# A nanobody at the helices and strands of a DUF1330 protein

The site on this DUF1330 domain-containing protein from Micromonosporaceae poses a mixed chemical problem. Helices and strands present nonpolar side chains among charges of both signs, and one strand offers its backbone for hydrogen bonding. A partner has to cover the greasy surface while leaving the polar groups paired or in water. All structures and binding outcomes here are computed predictions, and none comes from an experiment.

Target sequence: MTDQEPFRIVAVVEMATGHFEAGGRYEDEVLALLGRHGGQVERRLRTGDGGSEVQILAFESRAGYEAVLTDPARLSLRAALGVAAPTTRVLEVSDVP

Starting nanobody: QVQLQESGGGLVQAGGSLRLSCTTSGRTFNIMAESWFRQAPGEEREFVGAINGKDGKIYYADSVKGRFTISRDNAKNTFYLQMNSLKTEDTAVYYCAALELKKGGSELEFNFYWGQGTQVTVSS

Backbone model:
């Protein structure tokens, strides 16, 4: 029996002070990478000032999520931002029956 | 804590070769990637290449493809950047980095560790 439930996370993203717009563009570009790793955005919420996001993401497997973390495009985007890169808290979650 | 130490930098003529080493030490968890970056004066830190820690696939920035090679020696906890056909625009401080994924209960913790850098200077 294979486990067919998706690997689901909640990401709480905090944009760097003074860099809300750049952080938002970074998140736009990183989330666009999910599809090639079997991932999708189920929900994306942003505070009114643009300083924080809450993202509910689902992947076909944990391996897909891990592949996004090391995707060369993501590594390049993050290195270019330096101190302007957002910080992210990630929680692994499941549906409550 | 993961600690990274670069070595092998120096002065080399254009067209020459140089090999950089990055040795990891200290307490490690799940290392997801081992990477090389570089930074020229007044510029942003630039991605050079990386080894995926899970599947071993290696990726390069377009500017170095075909000239640079990344490899790893697990017995020595060391990964390398072999730089061939060097150009003056490759002059930079080169940094190695490691991305660690650590699970603390239901929270995933991401730590990006950096070495102190090693200077590579390519003269014409």
């Amino acid at each position: 029996m294979t486990d067919q439930e998706p690997f689901r996370i909640v990401a709480v993203v905090e944009m760097a002070t003074g860099h809300f717009e750049a952080g938002g563009r970074y998140e736009d570009e990183v989330l666009a990478l999910l599809g090639r790793h079997g991932g999708q955005v189920e929900r994306r919420l942003r505070t009114g000032d643009g300083g924080s996001e809450v993202q509910i993401l689902a992947f076909e497997s944990r391996a897909g999520y891990e592949a996004v973390l090391t995707d060369p495009a993501r590594l390049s985007l993050r290195a270019a931002l330096g101190v302007a890169a957002p910080t992210t808290r990630v929680l692994e979650v499941s549906d409550v029956p | 804590q993961v600690q990274l130490q670069e070595s092998g930098g120096g002065l080399v003529q254009a067209g020459g070769s140089l090999r950089l080493s990055c040795t990891t030490s200290g307490r490690t968890f799940n290392i997801m990637a081992e990477s090389w970056f570089r930074q020229a004066p007044g510029e942003e830190r630039e991605f050079v290449g990386a080894i995926n820690g899970k599947d071993g696939k290696i990726y390069y920035a377009d500017s170095v493809k075909g000239r640079f090679t990344i490899s790893r020696d697990n017995a020595k906890n060391t990964f390398y950047l072999q730089m061939n056909s060097l150009k003056t625009e490759d002059t930079a401080v080169y940094y190695c980095a490691a991305l660690e994924l650590k699970k603390g209960g239901s929270e995933l913790e991401f730590n990006f560790y950096w070495g102190q850098g090693t200077q590579v200077t390519v003269s014409s």

Numbering is sequential along each chain, without an antibody scheme. Target residues are always identified as such, and all others belong to the nanobody.

At the start, CDR1 residues M32 and A33 rest on the target's helical E66 and T70. CDR2 and the framework residues F37, E44 and F47 extend the contact as far as target A80. CDR3 spans both kinds of structure, touching the helices and pairing backbone to backbone with target V90 and E92. Each step is compared with the incumbent, the best design so far.

## Step 1: K54R and E107T

With K54R in CDR2 and E107T in CDR3, computed binding goes down. In the incumbent, K54 forms a salt bridge with target E66, while E107 forms one with target R89 and lies against target L91. The variant cannot be placed reliably. Arginine keeps its position's charge and threonine does not, which makes E107T the likelier cause, though neither swap is isolated.

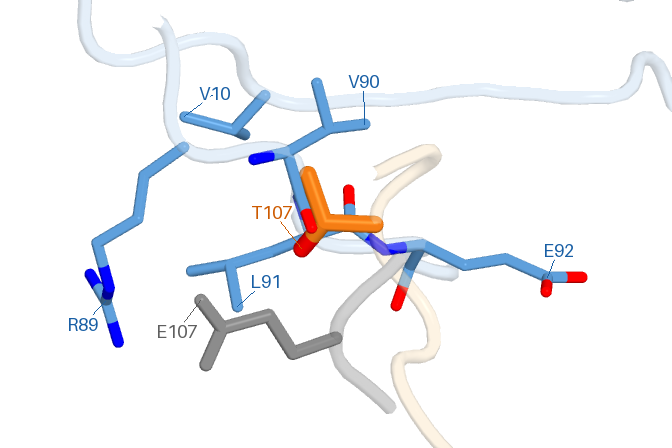
E107T, overlaid on the earlier pose near target R89 and L91, with the old side chain gray, the new one orange and target residues blue. These views use one predicted model apiece and draw its polar contacts as dashes; some don't hold up in repeat predictions, and the text doesn't count them.

## Step 2: S106F and L108V

The CDR3 swaps S106F and L108V lower computed binding. S106 and L108 make the backbone hydrogen bonds to target E92 and V90, and the leucine also nestles against target Y65 and V90. The variant's position is uncertain. Valine may fall short of that surface, or phenylalanine may crowd the strand pairing.

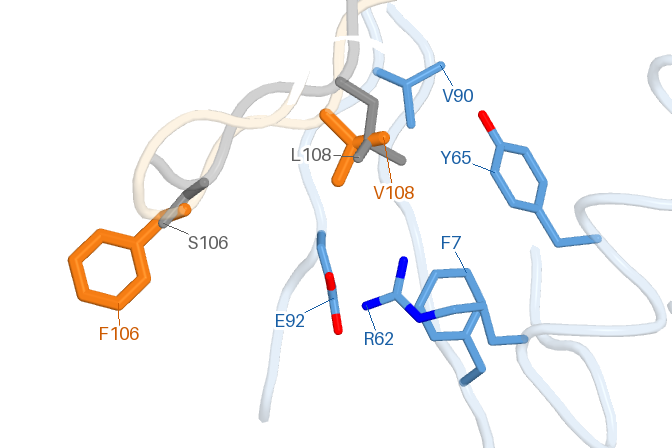
L108V and S106F beside target Y65, V90 and E92.

## Step 3: L99I and E107D

Pairing L99I with E107D in CDR3 sends computed binding down, and no dependable complex emerges. Both swaps preserve chemical class while altering shape. Isoleucine branches closer to the backbone where L99 meets target L69, and the shorter aspartate may struggle to reach target R89.

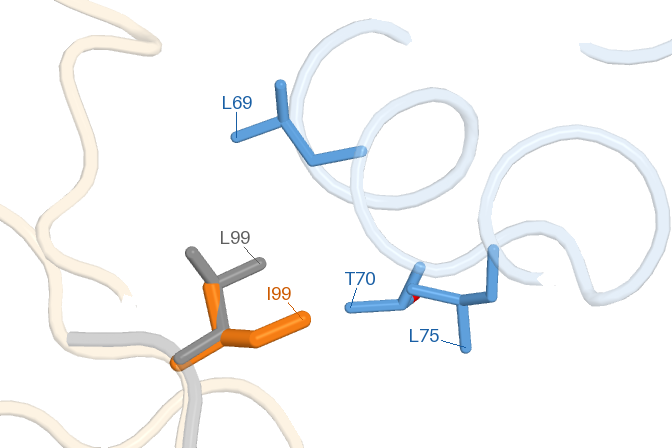
L99I, superimposed on the earlier pose, with target L69, T70 and L75.

## Step 4: L99V and L108Y

After L99V and L108Y, computed binding falls. The original leucines cover target L69 and the patch at target Y65 and V90, respectively. The new contacts are unresolved, but valine could leave a gap, and a rigid phenol could fit poorly where leucine sits.

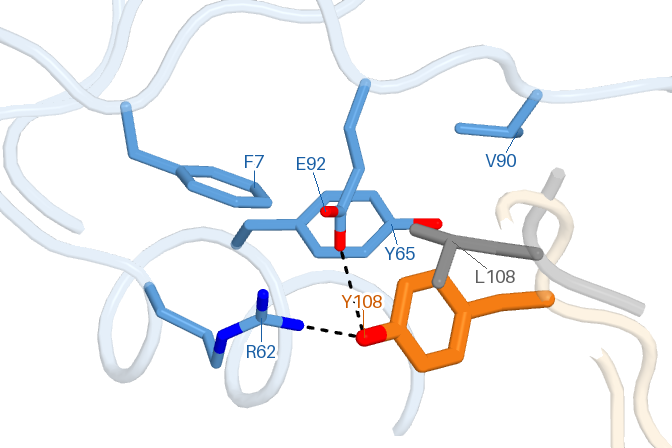
L108Y among target F7, Y65 and V90.

## Step 5: L99Q and K103Y

L99Q and K103Y leave computed binding about level. Q99 still lies against target L69 and adds a hydrogen bond to its backbone. In CDR3, K103 has a salt bridge to target E92 but sits near the like charge of target R62. Y103 instead leans on that arginine and hydrogen-bonds to target E66. Gains and losses may cancel, and the start remains the incumbent.

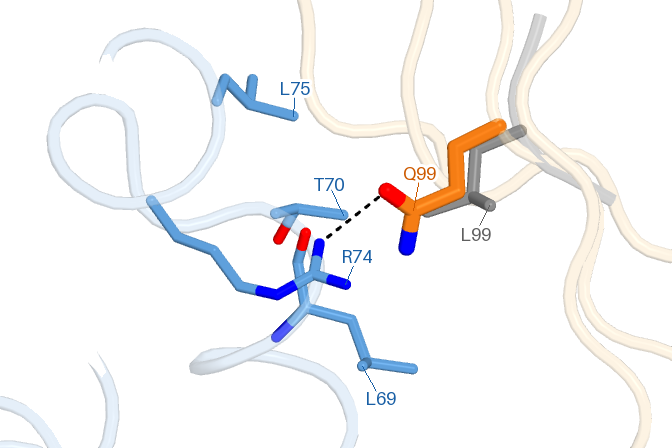
L99Q next to target L69, T70, R74 and L75.

## Step 6: K54Q and E107Y

When K54Q accompanies E107Y, computed binding drops. Both replacements are neutral, so neither can keep the salt bridges to target E66 and R89. That is a plausible cause, although the modelled arrangement is too uncertain to confirm it.

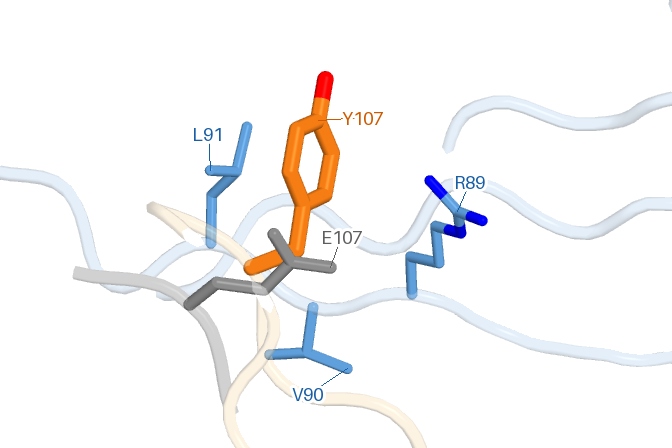
E107Y alongside target R89, V90 and L91.

## Step 7: Y59V

Y59V alone takes computed binding down. The CDR2 tyrosine rests on target P72, a familiar pairing of an aromatic face with a proline ring. The variant has no clear placement, and valine is probably too short to supply the same surface.

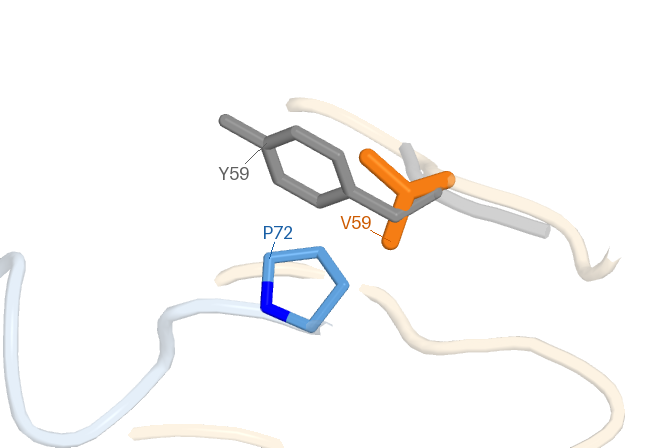
Y59V with target P72.

## Step 8: K54E

With the single swap K54E, computed binding declines and the docking becomes uncertain. The lysine's salt-bridge partner is target E66, so reversing the charge presumably turns attraction into repulsion.

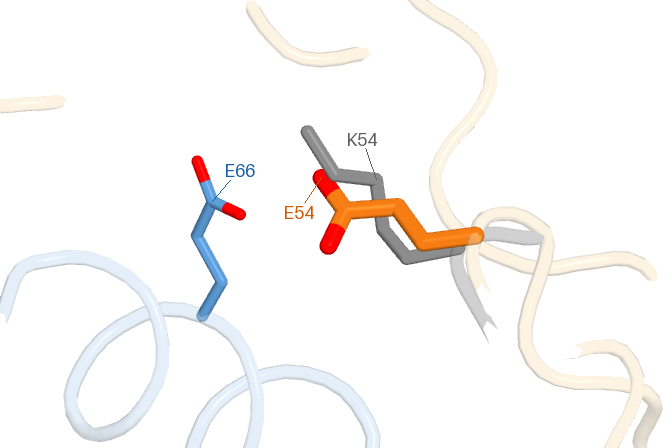
K54E, laid over the earlier pose, opposite target E66.

## Step 9: K102R and S106G

Together, K102R and S106G reduce computed binding and leave the complex poorly defined. K102, in CDR3, has no persistent target contact, and S106 bonds to target E92 through backbone atoms that glycine also has. The contacts do not explain this result, though altered loop flexibility might.

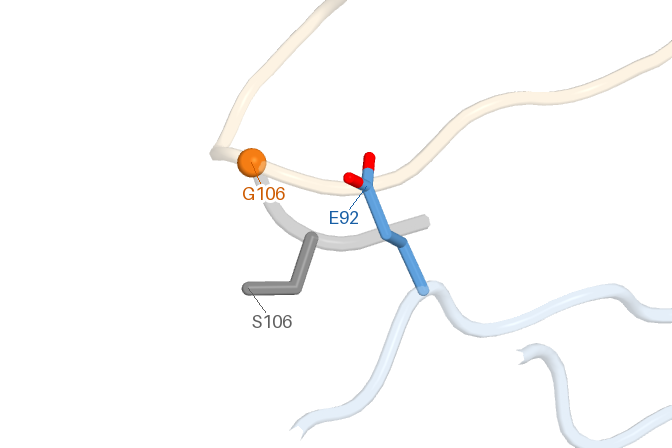
S106G, overlaid on the earlier pose, near target E92.

## Step 10: M32L and F112M

With M32L in CDR1 and F112M in CDR3, computed binding goes up. Whereas M32 touches only target E66, L32 also reaches target L69 and T70. M112 merely grazes target L75, which F112 sits against, and elsewhere L101 gains contact with target Y65. A better fit of branched leucine to the helix is a reasonable inference, but the swaps are not separated. Both pass into the new incumbent.

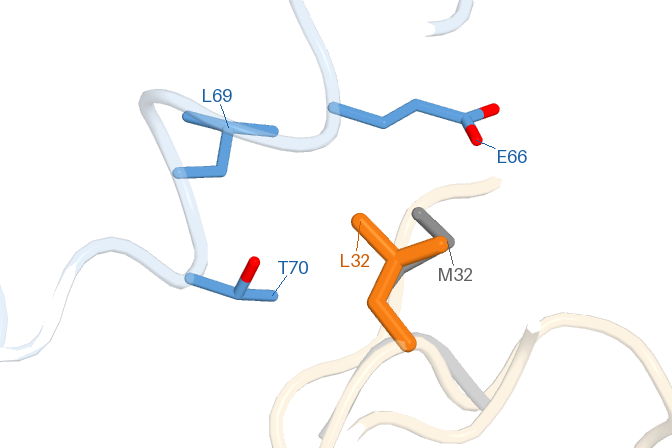
M32L against target E66, L69 and T70.

## Step 11: K54Y

K54Y drives computed binding sharply down. In this incumbent K54 only brushes target E66, and the tyrosine variant cannot be positioned with confidence. So light a contact does not account for so large a loss. Lysine's charge may matter at a distance, or the ring may be hard to accommodate.

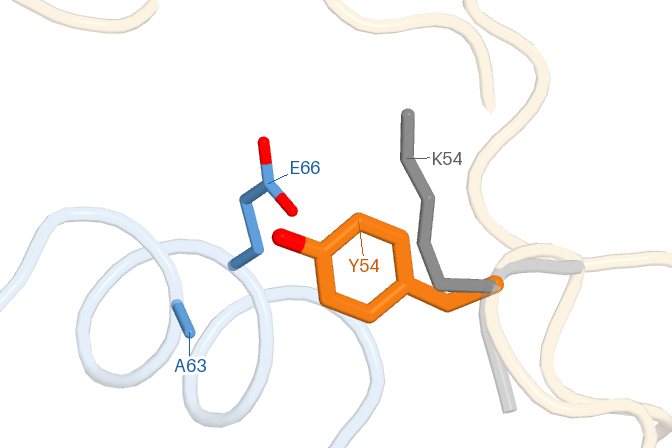
K54Y, superimposed on the earlier pose, by target A63 and E66.

## Step 12: E34Y

The CDR1 swap E34Y raises computed binding greatly. Neither side chain touches the target consistently, so direct contacts offer no explanation. Elsewhere, L99 shifts from target L69 to target L75, and N52 loses its hydrogen bond to target T70. Tyrosine may support the binding loops from within, or spare the cost of a poorly solvated carboxylate. E34Y is carried forward.

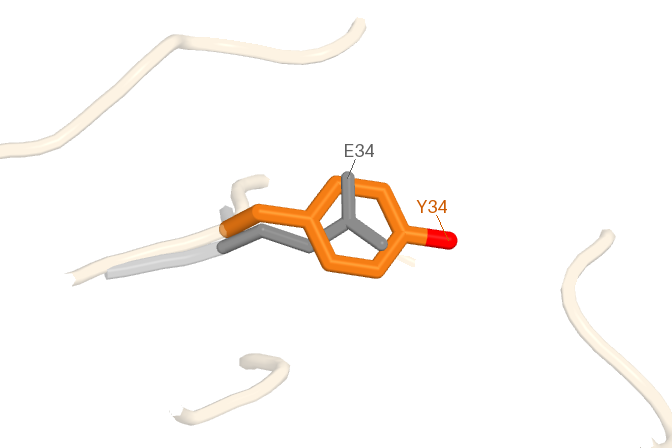
E34Y, with no target residue near enough to be drawn.

## Step 13: K103D and L108I

Under K103D and L108I, computed binding goes down. D103 forms a salt bridge with target R62 in place of lysine's bridge to target E92. I108 retains the backbone bond and the packing that leucine now has on target F7, Y65 and V90. However, L101 leaves target Y65 and L69, while L99 moves from target L75 back to L69. The lost L101 packing may outweigh relief of the repulsion at target R62.

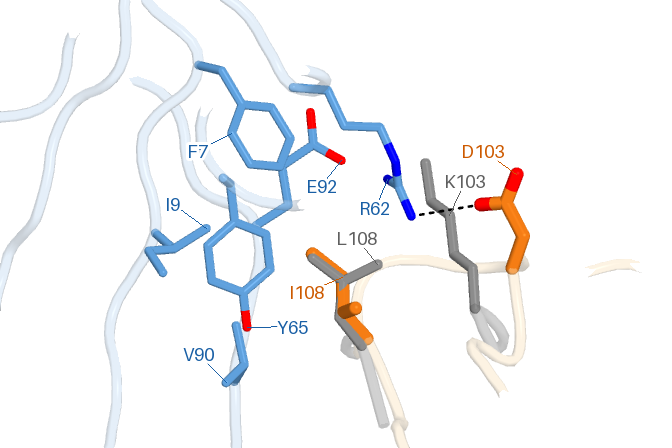
L108I and K103D amid target F7, R62, Y65, V90 and E92.

## Step 14: S106G and F110Y

S106G combined with F110Y lowers computed binding. Glycine preserves the backbone bond to target E92. In CDR3, Y110 keeps phenylalanine's contact with target L69 and adds target T88, while L99 again trades target L75 for L69. These contacts show no obvious defect, but a partly buried hydroxyl or a looser loop could carry a cost.

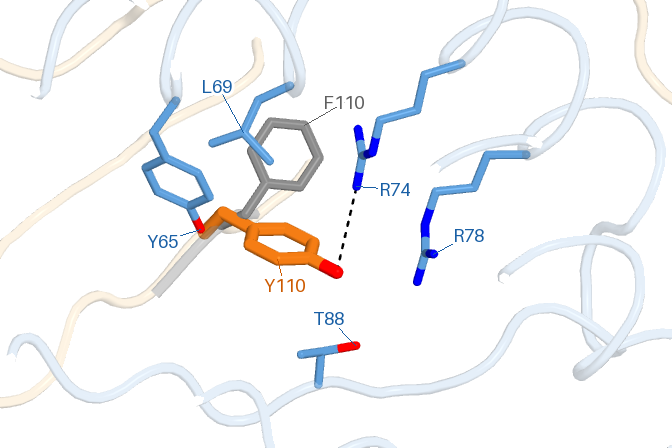
F110Y near target L69, R74 and T88.

## Step 15: G104D and F110A

After the CDR3 swaps G104D and F110A, computed binding rises. Position 104 has no lasting target contact before or after. A110 still touches target L69 despite losing the ring, and L99 returns to that residue from target L75. The smaller side chain may ease crowding, or aspartate may restrain the loop more than glycine does. Both swaps join the incumbent.

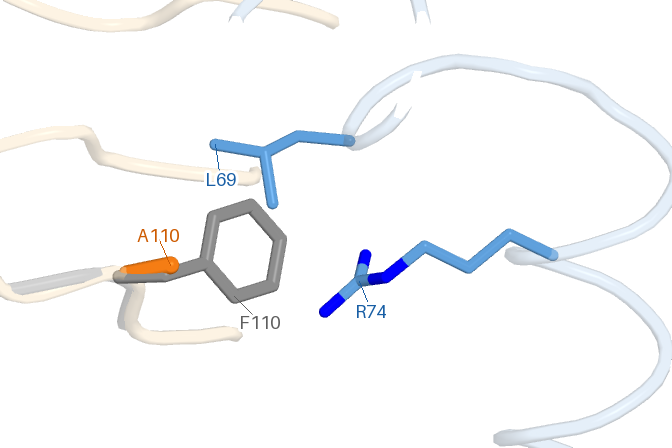
F110A beside target L69 and R74.

## Step 16: Y59W

Y59W leaves computed binding essentially unchanged. Tryptophan lies on target P72 as tyrosine does, suggesting that a larger ring system has little more to cover. The incumbent keeps Y59.

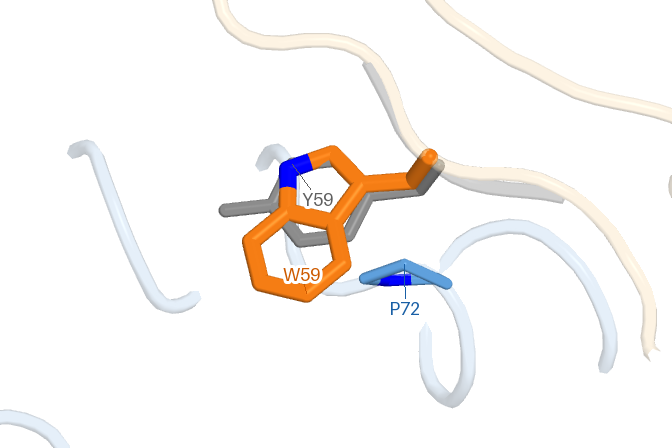
Y59W next to target P72.

## Step 17: S106G and N111I

With S106G and N111I, computed binding holds steady, and neither is adopted. G106 maintains the backbone bond to target E92, and CDR3 position 111 makes no regular contact in either form. The serine side chain appears dispensable here, so the losses in steps 9 and 14 may reflect the companion swaps or the different incumbents.

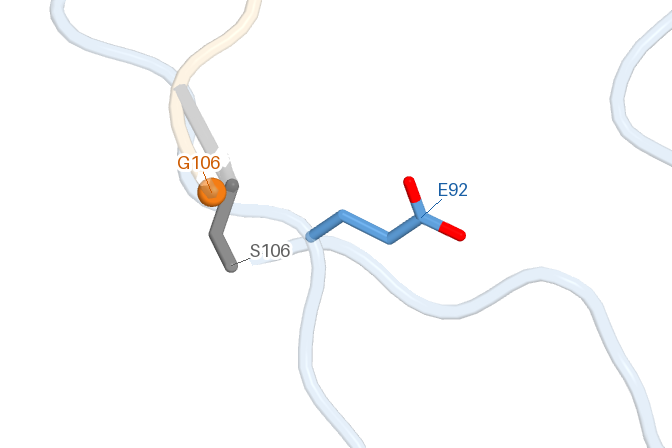
S106G alongside target E92.

## Step 18: Y59F

Y59F makes no appreciable difference to computed binding, so the incumbent stands. Phenylalanine keeps the contact with target P72, implying that the hydroxyl adds little. The ring seems to be what matters, although valine is tested only in the starting design.

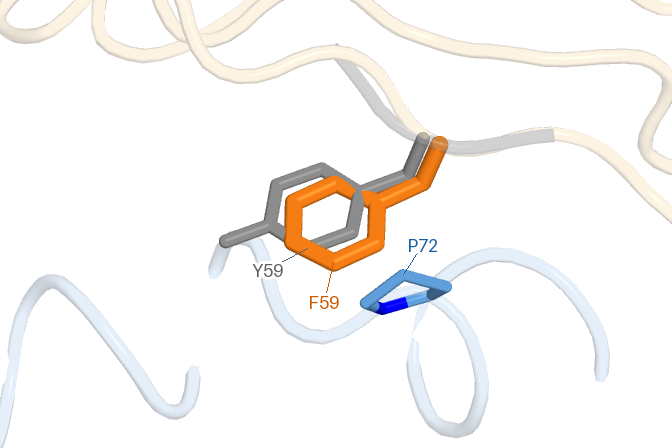
Y59F beside target P72.

## Step 19: L108T and M112F

L108T with M112F sends computed binding steeply down. T108 keeps the backbone bond to target V90 but loses leucine's packing on target F7, Y65 and V90. L101 also comes away from target Y65 and L69, and E107 no longer lies against target R89. F112 regains contact with target L75. A small polar residue at a nonpolar patch is the likelier cause, though M112F may contribute.

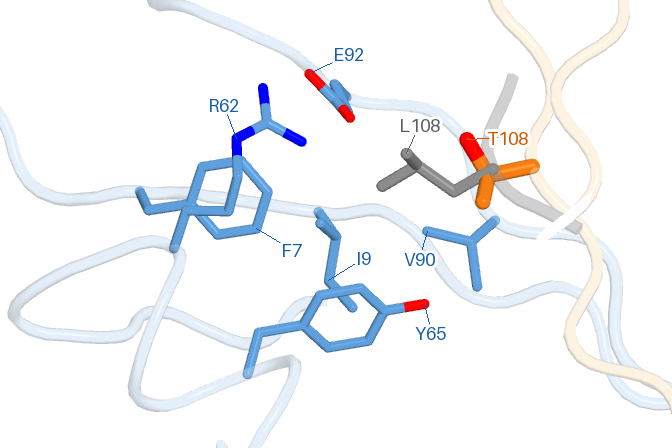
L108T among target F7, I9, Y65 and V90.

## The resulting design

The best design is the incumbent from step 15, carrying M32L, E34Y, G104D, F110A and F112M. Its computed binding is far above that of the start, and its interface is predicted with confidence.

Final sequence: QVQLQESGGGLVQAGGSLRLSCTTSGRTFNILAYSWFRQAPGEEREFVGAINGKDGKIYYADSVKGRFTISRDNAKNTFYLQMNSLKTEDTAVYYCAALELKKDGSELEANMYWGQGTQVTVSS

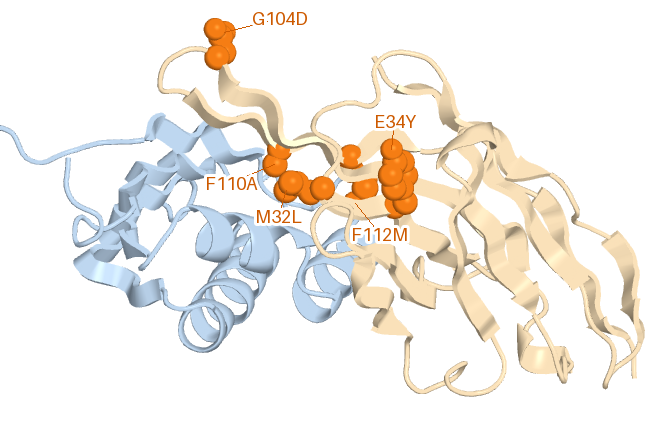
The whole final complex, with the target pale blue, the nanobody pale orange and side chains that differ from the start as orange spheres.

## What this target asks of a binder

Along the strands, the predictions favor backbone pairing supported by nonpolar packing. Positions 106 and 108 hydrogen-bond to target E92 and V90, and L108 covers target F7, Y65 and V90. Every variant replacing that leucine has lower computed binding, although each also carries a second swap.

On the helices, the favored design uses aliphatic side chains. L32, L99, L101 and a small A110 gather around target L69, while a variant with glutamine at 99 fares about as well as its parent. Position 59 suits an aromatic ring over target P72, and framework F37 and F47, never varied, cover the surface around target L75. Tyrosine is strongly preferred to glutamate at 34, despite making no steady contact.

For the charged groups, the predictions favor K54 opposite target E66 and, on the evidence of paired swaps, E107 opposite target R89. Position 103 seems more negotiable: lysine pairs with target E92, but a tyrosine-bearing variant holds level. The changes they most clearly discourage are an acid or a bulky ring at 54, a short side chain at 59, and swaps that cost L101 or L108 their nonpolar packing.